Substitutions in an antibody Fv against a bacterial SCP orthologue domain-containing protein

The target was a bacterial SCP orthologue domain-containing protein from Actinomycetes.

Target sequence, possibly a single domain of the protein: MARRRIDPGEGELALAAWQRGEATPAQVRTAVRYGLQTLADRAPGTSVEVRVPPAGVVQVIEGPRHTRGTPPNVVETNPDTFLALATGQTSWPDAVGSGAVTASGSRANLTGWLPLWP

Starting Fv, numbered sequentially along each chain: VH: EVQLVQSGAEVKKPGASVKVSCKASGYDFRYDGYHWVRQAPGQGLEWIGGIVLLIDKIVYRRKFQGRVTMTADTSTSTVYMELSSLRSEDTAVYYCARSPGWFYIDVWGQGTLVTVSS VL: DVQVTQSPSSLSASVGDRVTITCRSSQSLENEDGDNFLSWYLHKPGKAPQLLIYEASDRQSGVPDRFSGSGSGTDFTLTISSLQPEDFATYYCMQTKSDPRTFGQGTKVEIK

Predicted complex (target, then binder):
């Protein structure tokens, strides 16, 4: 189920809290959802599912839509890794190589859209 | 260590204005939220409004709209509250307070007594 | 505006007593994840207020474990398991789900 959009001001404050190492669990979730929303806005589409449990999930990137209930391309990661990718503190190759990101499917690559906020 | 140091007590006549200062130290001045809360004699705590510079947010409680102005000086890490058209019922201790971003208040200044009398 | 109302307005208690204060909100303070945006403060005359509990149940650093918070949605409780001499004060809840931030009217805890 899609969540309400994050107000940009609220998202910026949550991201700043995370960057300071002082975010509460609620603020971490807000920052991740703000990042997922930003990613979906910049790379609209339904060909790749990006999962960041427990915070959220989005569909992104133009391409063939899977019509039988299971998307063929999935990216899964944890909140801290997602935020590190979004802010440029780590790179896609490093995060996938270390196992911090699990990418399944030929289109499950976010390199062209990260970082969101250098 | 986070500290909020307020300006000293003031005695004013009805119809005048008062400007209370609050110097913040030990923080990220632009990220943190700064709030003003007052307590009149025999009364509870009353939130007046607040400011967070990072997102250009200023909020006043409706009761004070038109009489209160909150400003900040980043060069001195000081926030101000000015209250105009003072009445005797504005006699109170005025606290500045900090929140991480725009969350719960966690640090309070020492308070500034403002007395309005003829 | 979201109103929060405390009960009781005042109470008398002895050192060692268990004290319970309630806070009721006119609207839910809970978000989609079950976080509750309610905090509790202690206030003594001549001193600045002090944060005790944030997010309904999380104790601020340095606050003794005899203070605990519970509740969700619209109904919240502050409990002092064994009242100490330094705990005689006025207690306030505050909601931060929405603006304006609003305080309860306060609960004065007095020595019996």
């Amino acid at each position: 189920m899609a969540r309400r959009r994050i107000d940009p001001g609220e998202g910026e404050l949550a991201l700043a809290a995370w960057q300071r190492g002082e975010a509460t669990p609620a603020q971490v979730r807000t920052a991740v959802r703000y990042g997922l929303q930003t990613l979906a806005d910049r790379a609209p589409g339904t060909s790749v599912e990006v999962r960041v449990p427990p915070a959220g999930v989005v569909q992104v990137i133009e391409g063939p839509r899977h019509t039988r209930g299971t998307p063929p391309n999935v990216v899964e990661t944890n909140p801290d890794t997602f935020l590190a990718l979004a802010t440029g503190q780590t790179s896609w190759p490093d995060a996938v190589g270390s196992g911090a990101v699990t990418a399944s499917g030929s289109r499950a690559n976010l390199t062209g859209w990260l970082p969101l906020w250098p | 260590e986070v500290q909020l140091v307020q300006s000293g007590a003031e005695v004013k006549k009805p119809g005048a204005s008062v400007k209370v200062s609050c110097k913040a130290s030990g923080y990220d001045f632009r990220y943190d939220g700064y709030h003003w809360v007052r307590q009149a004699p025999g009364q509870g705590l009353e939130w007046i409004g607040g400011i967070v510079l990072l997102i250009d947010k200023i909020v006043y409680r409706r009761k004070f709209q038109g009489r209160v102005t909150m400003t900040a000086d980043t060069s001195t890490s000081t926030v101000y509250m000015e209250l105009s058209s003072l009445r005797s019922e504005d006699t109170a201790v005025y606290y500045c307070a900090r929140s991480p971003g725009w969350f719960y208040i966690d640090v309070w200044g020492q308070g500034t007594l403002v007395t309005v009398s003829s | 505006d979201v109103q929060v109302t405390q009960s009781p307005s005042s109470l008398s208690a002895s050192v060692g007593d268990r004290v319970t204060i309630t806070c009721r909100s006119s609207q839910s303070l809970e978000n989609e994840d079950g976080d509750n945006f309610l905090s509790w403060y202690l206030h003594k005359p001549g001193k600045a207020p002090q944060l005790l509990i944030y997010e309904a149940s999380d104790r601020q650093s340095g606050v003794p474990d005899r203070f605990s918070g519970s509740g969700s949605g619209t109904d919240f409780t502050l409990t002092i398991s064994s009242l100490q001499p330094e705990d005689f004060a006025t207690y306030y809840c505050m909601q931060t789900k929405s603006d304006p931030r609003t305080f309860g009217q306060g609960t004065k805890v007095e020595i019996k």

All structures and binding outcomes here were computed, with no experimental measurements behind them.

Round 1. The predicted affinity of the heavy-chain R98->Y variant came out behind that of the starting design. In CDR-H3, R98 had sat close to the like charge of target R20. Removing that repulsion might have been expected to help, but the variant could not be placed reliably on the target, leaving the cause unclear.

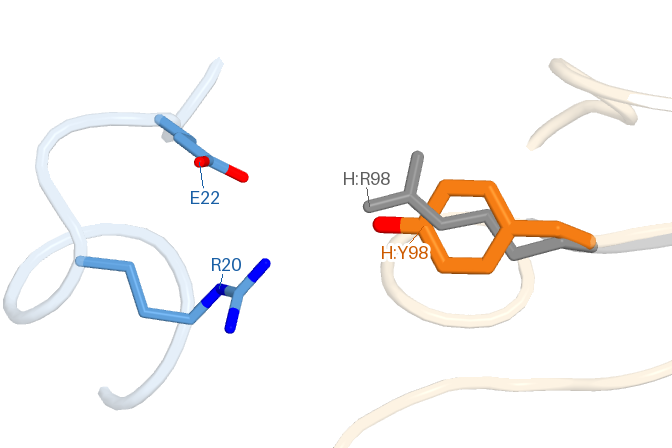
Heavy-chain R98->Y laid onto the earlier pose, with the old side chain gray, the new one orange, and target R20 and E22 blue. Here and below, any dashes link polar atoms that lie close in one sampled model; a bond that most other predictions lack is treated as absent in the text.

Round 2. Calculations indicated that heavy-chain F103->S + light-chain E55->Q favored complex formation, and this variant became the current lead. F103 in CDR-H3 had rested against target Q27, and E55 in CDR-L2 had grazed target T24, whereas neither replacement held a steady contact. Heavy-chain R98 no longer lay near target R20, and light-chain D33 lost its salt bridge to target R3. Reduced repulsion may have contributed, but neither substitution could be credited alone.

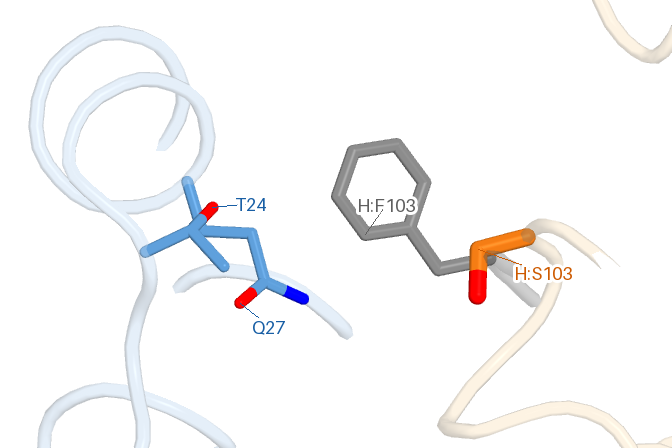
Heavy-chain F103->S with target T24 and Q27.

Round 3. Carrying heavy-chain D106->N, the binder was greatly improved in predicted binding, and the substitution was kept. The CDR-H3 aspartate had lacked a stable partner, while asparagine hydrogen-bonded to target E22. A neutral amide probably suited this acidic neighbor better than another negative charge. The pose also shifted: heavy-chain Y27 packed against target R20, heavy-chain D32 formed a salt bridge with it, and heavy-chain V52 met target L13. Heavy-chain Y31 and I55 lost their packing against target R20 and E12, respectively.

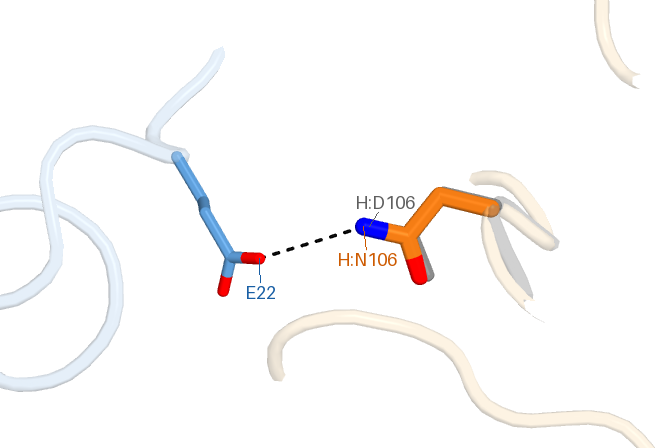
Heavy-chain D106->N with target E22, the old binder laid onto the new pose.

Round 4. The modelled affinity of heavy-chain V52->F + light-chain D35->I fell far behind that of the current lead. V52 in CDR-H2 had packed against target L13, while D35 in CDR-L1 had touched target A26 and formed a salt bridge with target R29. No dependable pose emerged for the variant. Crowding by phenylalanine and loss of the charge pair were both plausible causes, but could not be separated.

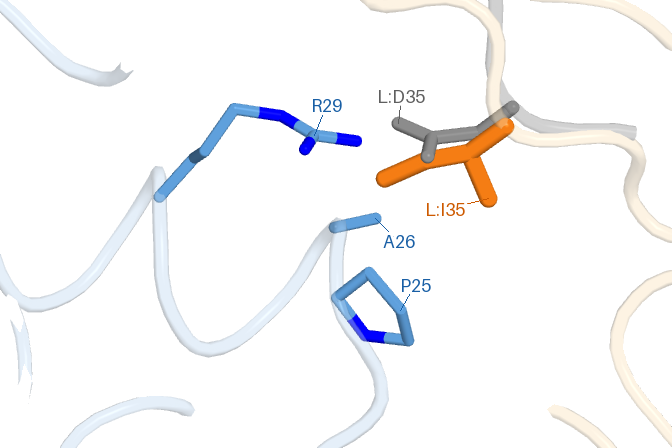
Light-chain D35->I laid onto the earlier pose, with target P25, A26 and R29.

Round 5. Calculations showed that light-chain D35->M strongly disfavored complex formation relative to the current lead. Methionine lay against target P25, A26 and R29 but could not reproduce the salt bridge to R29. Elsewhere, heavy-chain Y104 and N106 lost their hydrogen bonds to target E22, heavy-chain D32 approached that like charge, and heavy-chain Y31 left target L13. Nonpolar packing was apparently a poor exchange for an acid facing arginine.

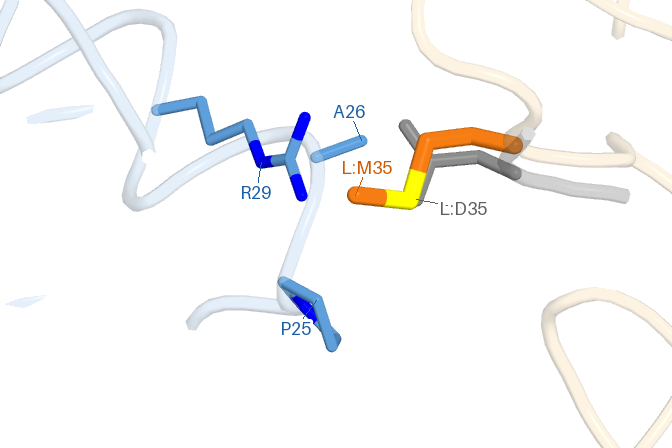
Light-chain D35->M with target P25, A26 and R29.

Round 6. With heavy-chain P100->H, the binder was severely impaired in predicted binding against the current lead. The CDR-H3 proline had packed against target E22 and hydrogen-bonded through its backbone to target Q27. Histidine still engaged both and added a hydrogen bond to the E22 backbone, while heavy-chain Y31 and I55 gained packing. However, the salt bridges from heavy-chain D32 to target R20 and from heavy-chain R98 to target E22 disappeared, as did the bond from heavy-chain Y104 to the E22 backbone. Proline may have been holding its neighbors in position.

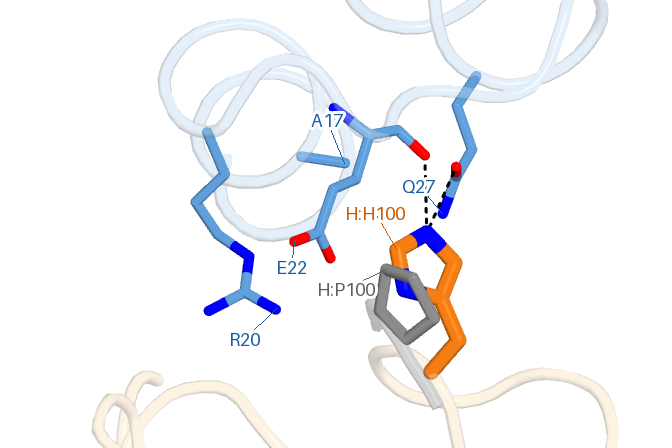
Heavy-chain P100->H with target A17, R20, E22 and Q27.

Round 7. The computed affinity of the light-chain D58->Y variant came out ahead, making it the current lead. In CDR-L2, aspartate had only brushed target P25, whereas tyrosine packed against it. Light-chain Q55 also gained a hydrogen bond to the backbone of target A26. Aromatic rings pair well with proline, which probably explained the gain.

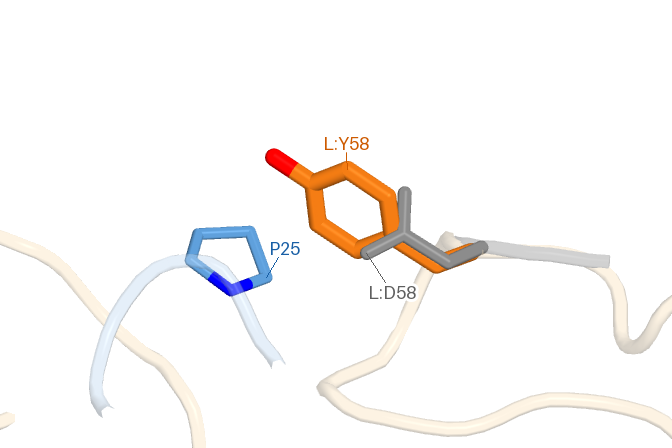
Light-chain D58->Y with target P25.

Round 8. By calculation, heavy-chain V52->E + heavy-chain G101->E made complex formation much less favorable than for the current lead. V52 had rested on target L13, and G101 in CDR-H3 had lightly touched target L13 and Q27. The variant's pose was too uncertain to interpret. Placing charges beside a leucine was probably costly, although neither substitution could be blamed individually.

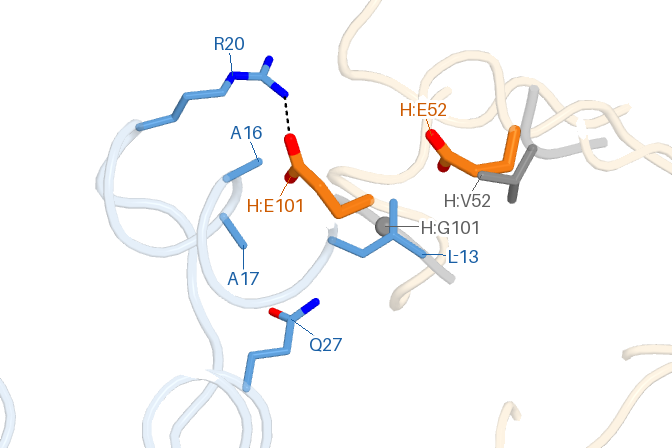
Heavy-chain V52->E + G101->E with target L13, A16, A17, R20 and Q27.

Round 9. Bearing light-chain Y54->T, the binder improved in predicted binding and became the current lead. This framework tyrosine had packed against target T24, which threonine scarcely reached. Meanwhile, heavy-chain S103 gained a hydrogen bond to target Q27. The smaller side chain may have given CDR-H3 room to settle, outweighing the lost packing.

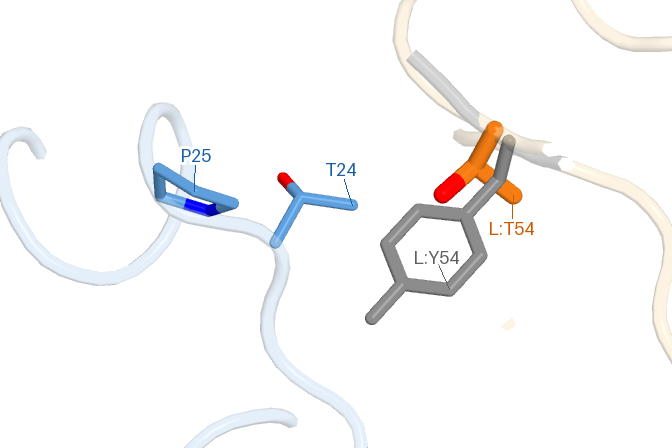
Light-chain Y54->T with target T24 and P25.

Round 10. The predicted affinity of the heavy-chain P100->A variant trailed that of the current lead. Alanine preserved proline's packing against target E22 and its backbone hydrogen bond to target Q27. Yet hydrogen bonds were lost from heavy-chain S103 to target Q27, heavy-chain Y104 to the target E22 backbone, and light-chain Q55 to target T24. As with histidine, the losses fell on other residues, suggesting that proline's rigidity organized the loop.

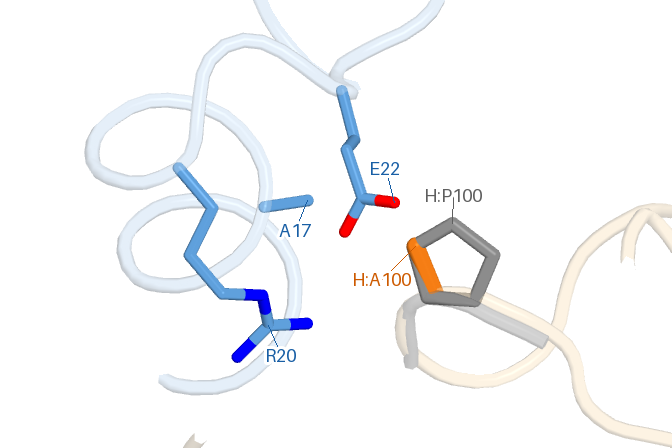
Heavy-chain P100->A with target A17, R20 and E22.

Round 11. Calculations indicated that heavy-chain R98->F strongly disfavored complex formation compared with the current lead. Arginine, though near target R20, had formed a salt bridge with target E22, and phenylalanine made only glancing contact with either. Heavy-chain Y31 and light-chain D33 lost packing against target L13 and R29, respectively, and heavy-chain S103 lost its bond to target Q27. The attraction to E22 seemed to outweigh the repulsion from R20.

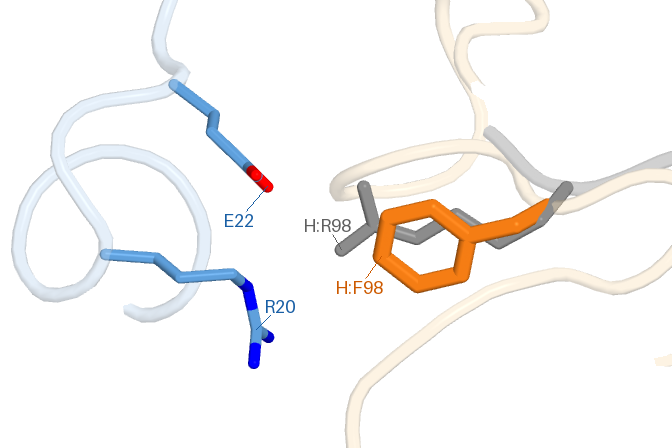
Heavy-chain R98->F with target R20 and E22.

Round 12. Carrying heavy-chain Y27->R, the binder was essentially unchanged in predicted binding, and the current lead stayed. The CDR-H1 tyrosine had lain against target R20, which the new arginine only skimmed. A new salt bridge between light-chain E32 and target R4 may have offset the lost packing.

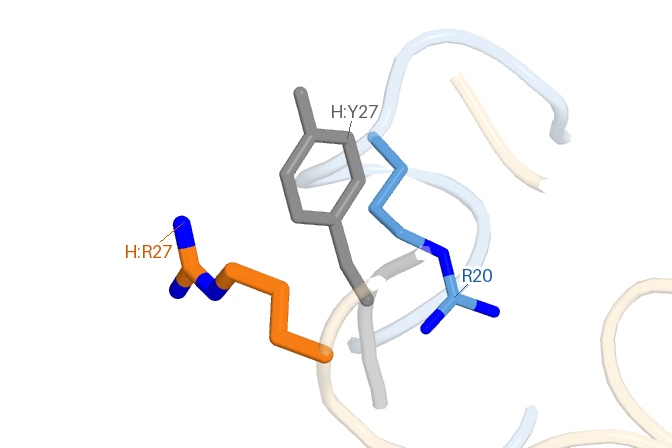
Heavy-chain Y27->R with target R20.

Round 13. The modelled affinity of the light-chain Q55->E variant came out about even with the current lead, so glutamine was retained. Both residues hydrogen-bonded to target T24 and the backbone of target A26, while packing moved from T24 and P25 to T24 and A26. Charge here appeared to matter little. This reversal hinted that heavy-chain F103->S had driven the gain in round 2, although the surrounding design had since changed.

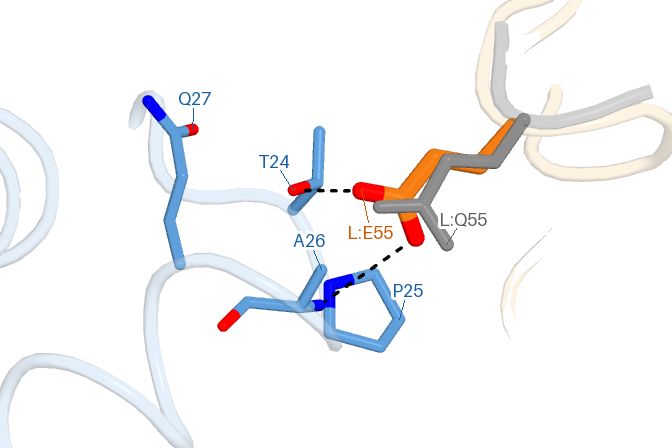
Light-chain Q55->E with target T24, P25, A26 and Q27.

Round 14. In the calculations, heavy-chain R98->Y, now made on the current lead, again disfavored complex formation. Tyrosine hydrogen-bonded to target R20 and E22 but gave up the salt bridge. Heavy-chain R30 paired with E22 instead, while pressing against the like-charged R20. Heavy-chain Y27 lost its packing against target R20, as did heavy-chain Y31 against target L13 and A16. The hydroxyl perhaps explained why tyrosine cost less than phenylalanine had.

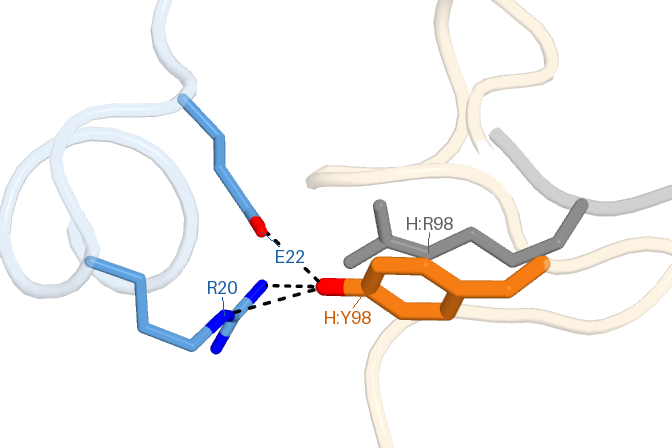
Heavy-chain R98->Y with target R20 and E22.

The best design overall was the lead from round 9, whose predicted binding was far better than that of the start. It carried heavy-chain F103->S + D106->N and light-chain Y54->T + E55->Q + D58->Y, and its interface was modelled with confidence.

Final sequence: VH: EVQLVQSGAEVKKPGASVKVSCKASGYDFRYDGYHWVRQAPGQGLEWIGGIVLLIDKIVYRRKFQGRVTMTADTSTSTVYMELSSLRSEDTAVYYCARSPGWSYINVWGQGTLVTVSS VL: DVQVTQSPSSLSASVGDRVTITCRSSQSLENEDGDNFLSWYLHKPGKAPQLLITQASYRQSGVPDRFSGSGSGTDFTLTISSLQPEDFATYYCMQTKSDPRTFGQGTKVEIK

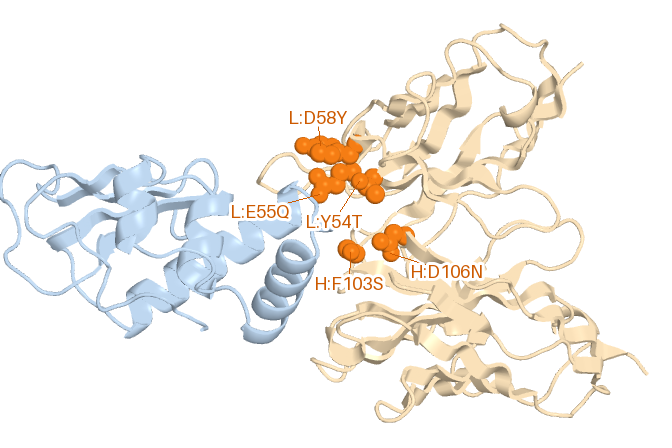
The whole final complex, with the target pale blue, the binder pale orange, and side chains that differ from the start as orange spheres.

Around target E22, the predictions favored a positive charge and hydrogen-bond donors: arginine over an aromatic residue at heavy-chain 98, and asparagine over aspartate at heavy-chain 106, with heavy-chain Y104 bonding to the target backbone. Proline was preferred at heavy-chain 100, even over residues that kept its direct contacts. The basic patch of target R3, R29 and R33 was met by light-chain D33 and D35, and both variants with a hydrophobic residue at 35 fared much worse.

Along target T24 to Q27, the predictions favored an aromatic ring at light-chain 58 and a small polar residue at light-chain 54 and probably heavy-chain 103, while light-chain 55 accepted glutamine or glutamate. Target L13 was covered by heavy-chain Y31, V52, L54 and I55, a largely nonpolar group where added bulk or charge at 52 looked risky, though it was tested only in paired substitutions. The clearest things to avoid were trading the salt bridges to target E22 and R29 for hydrophobic side chains, and replacing the CDR-H3 proline.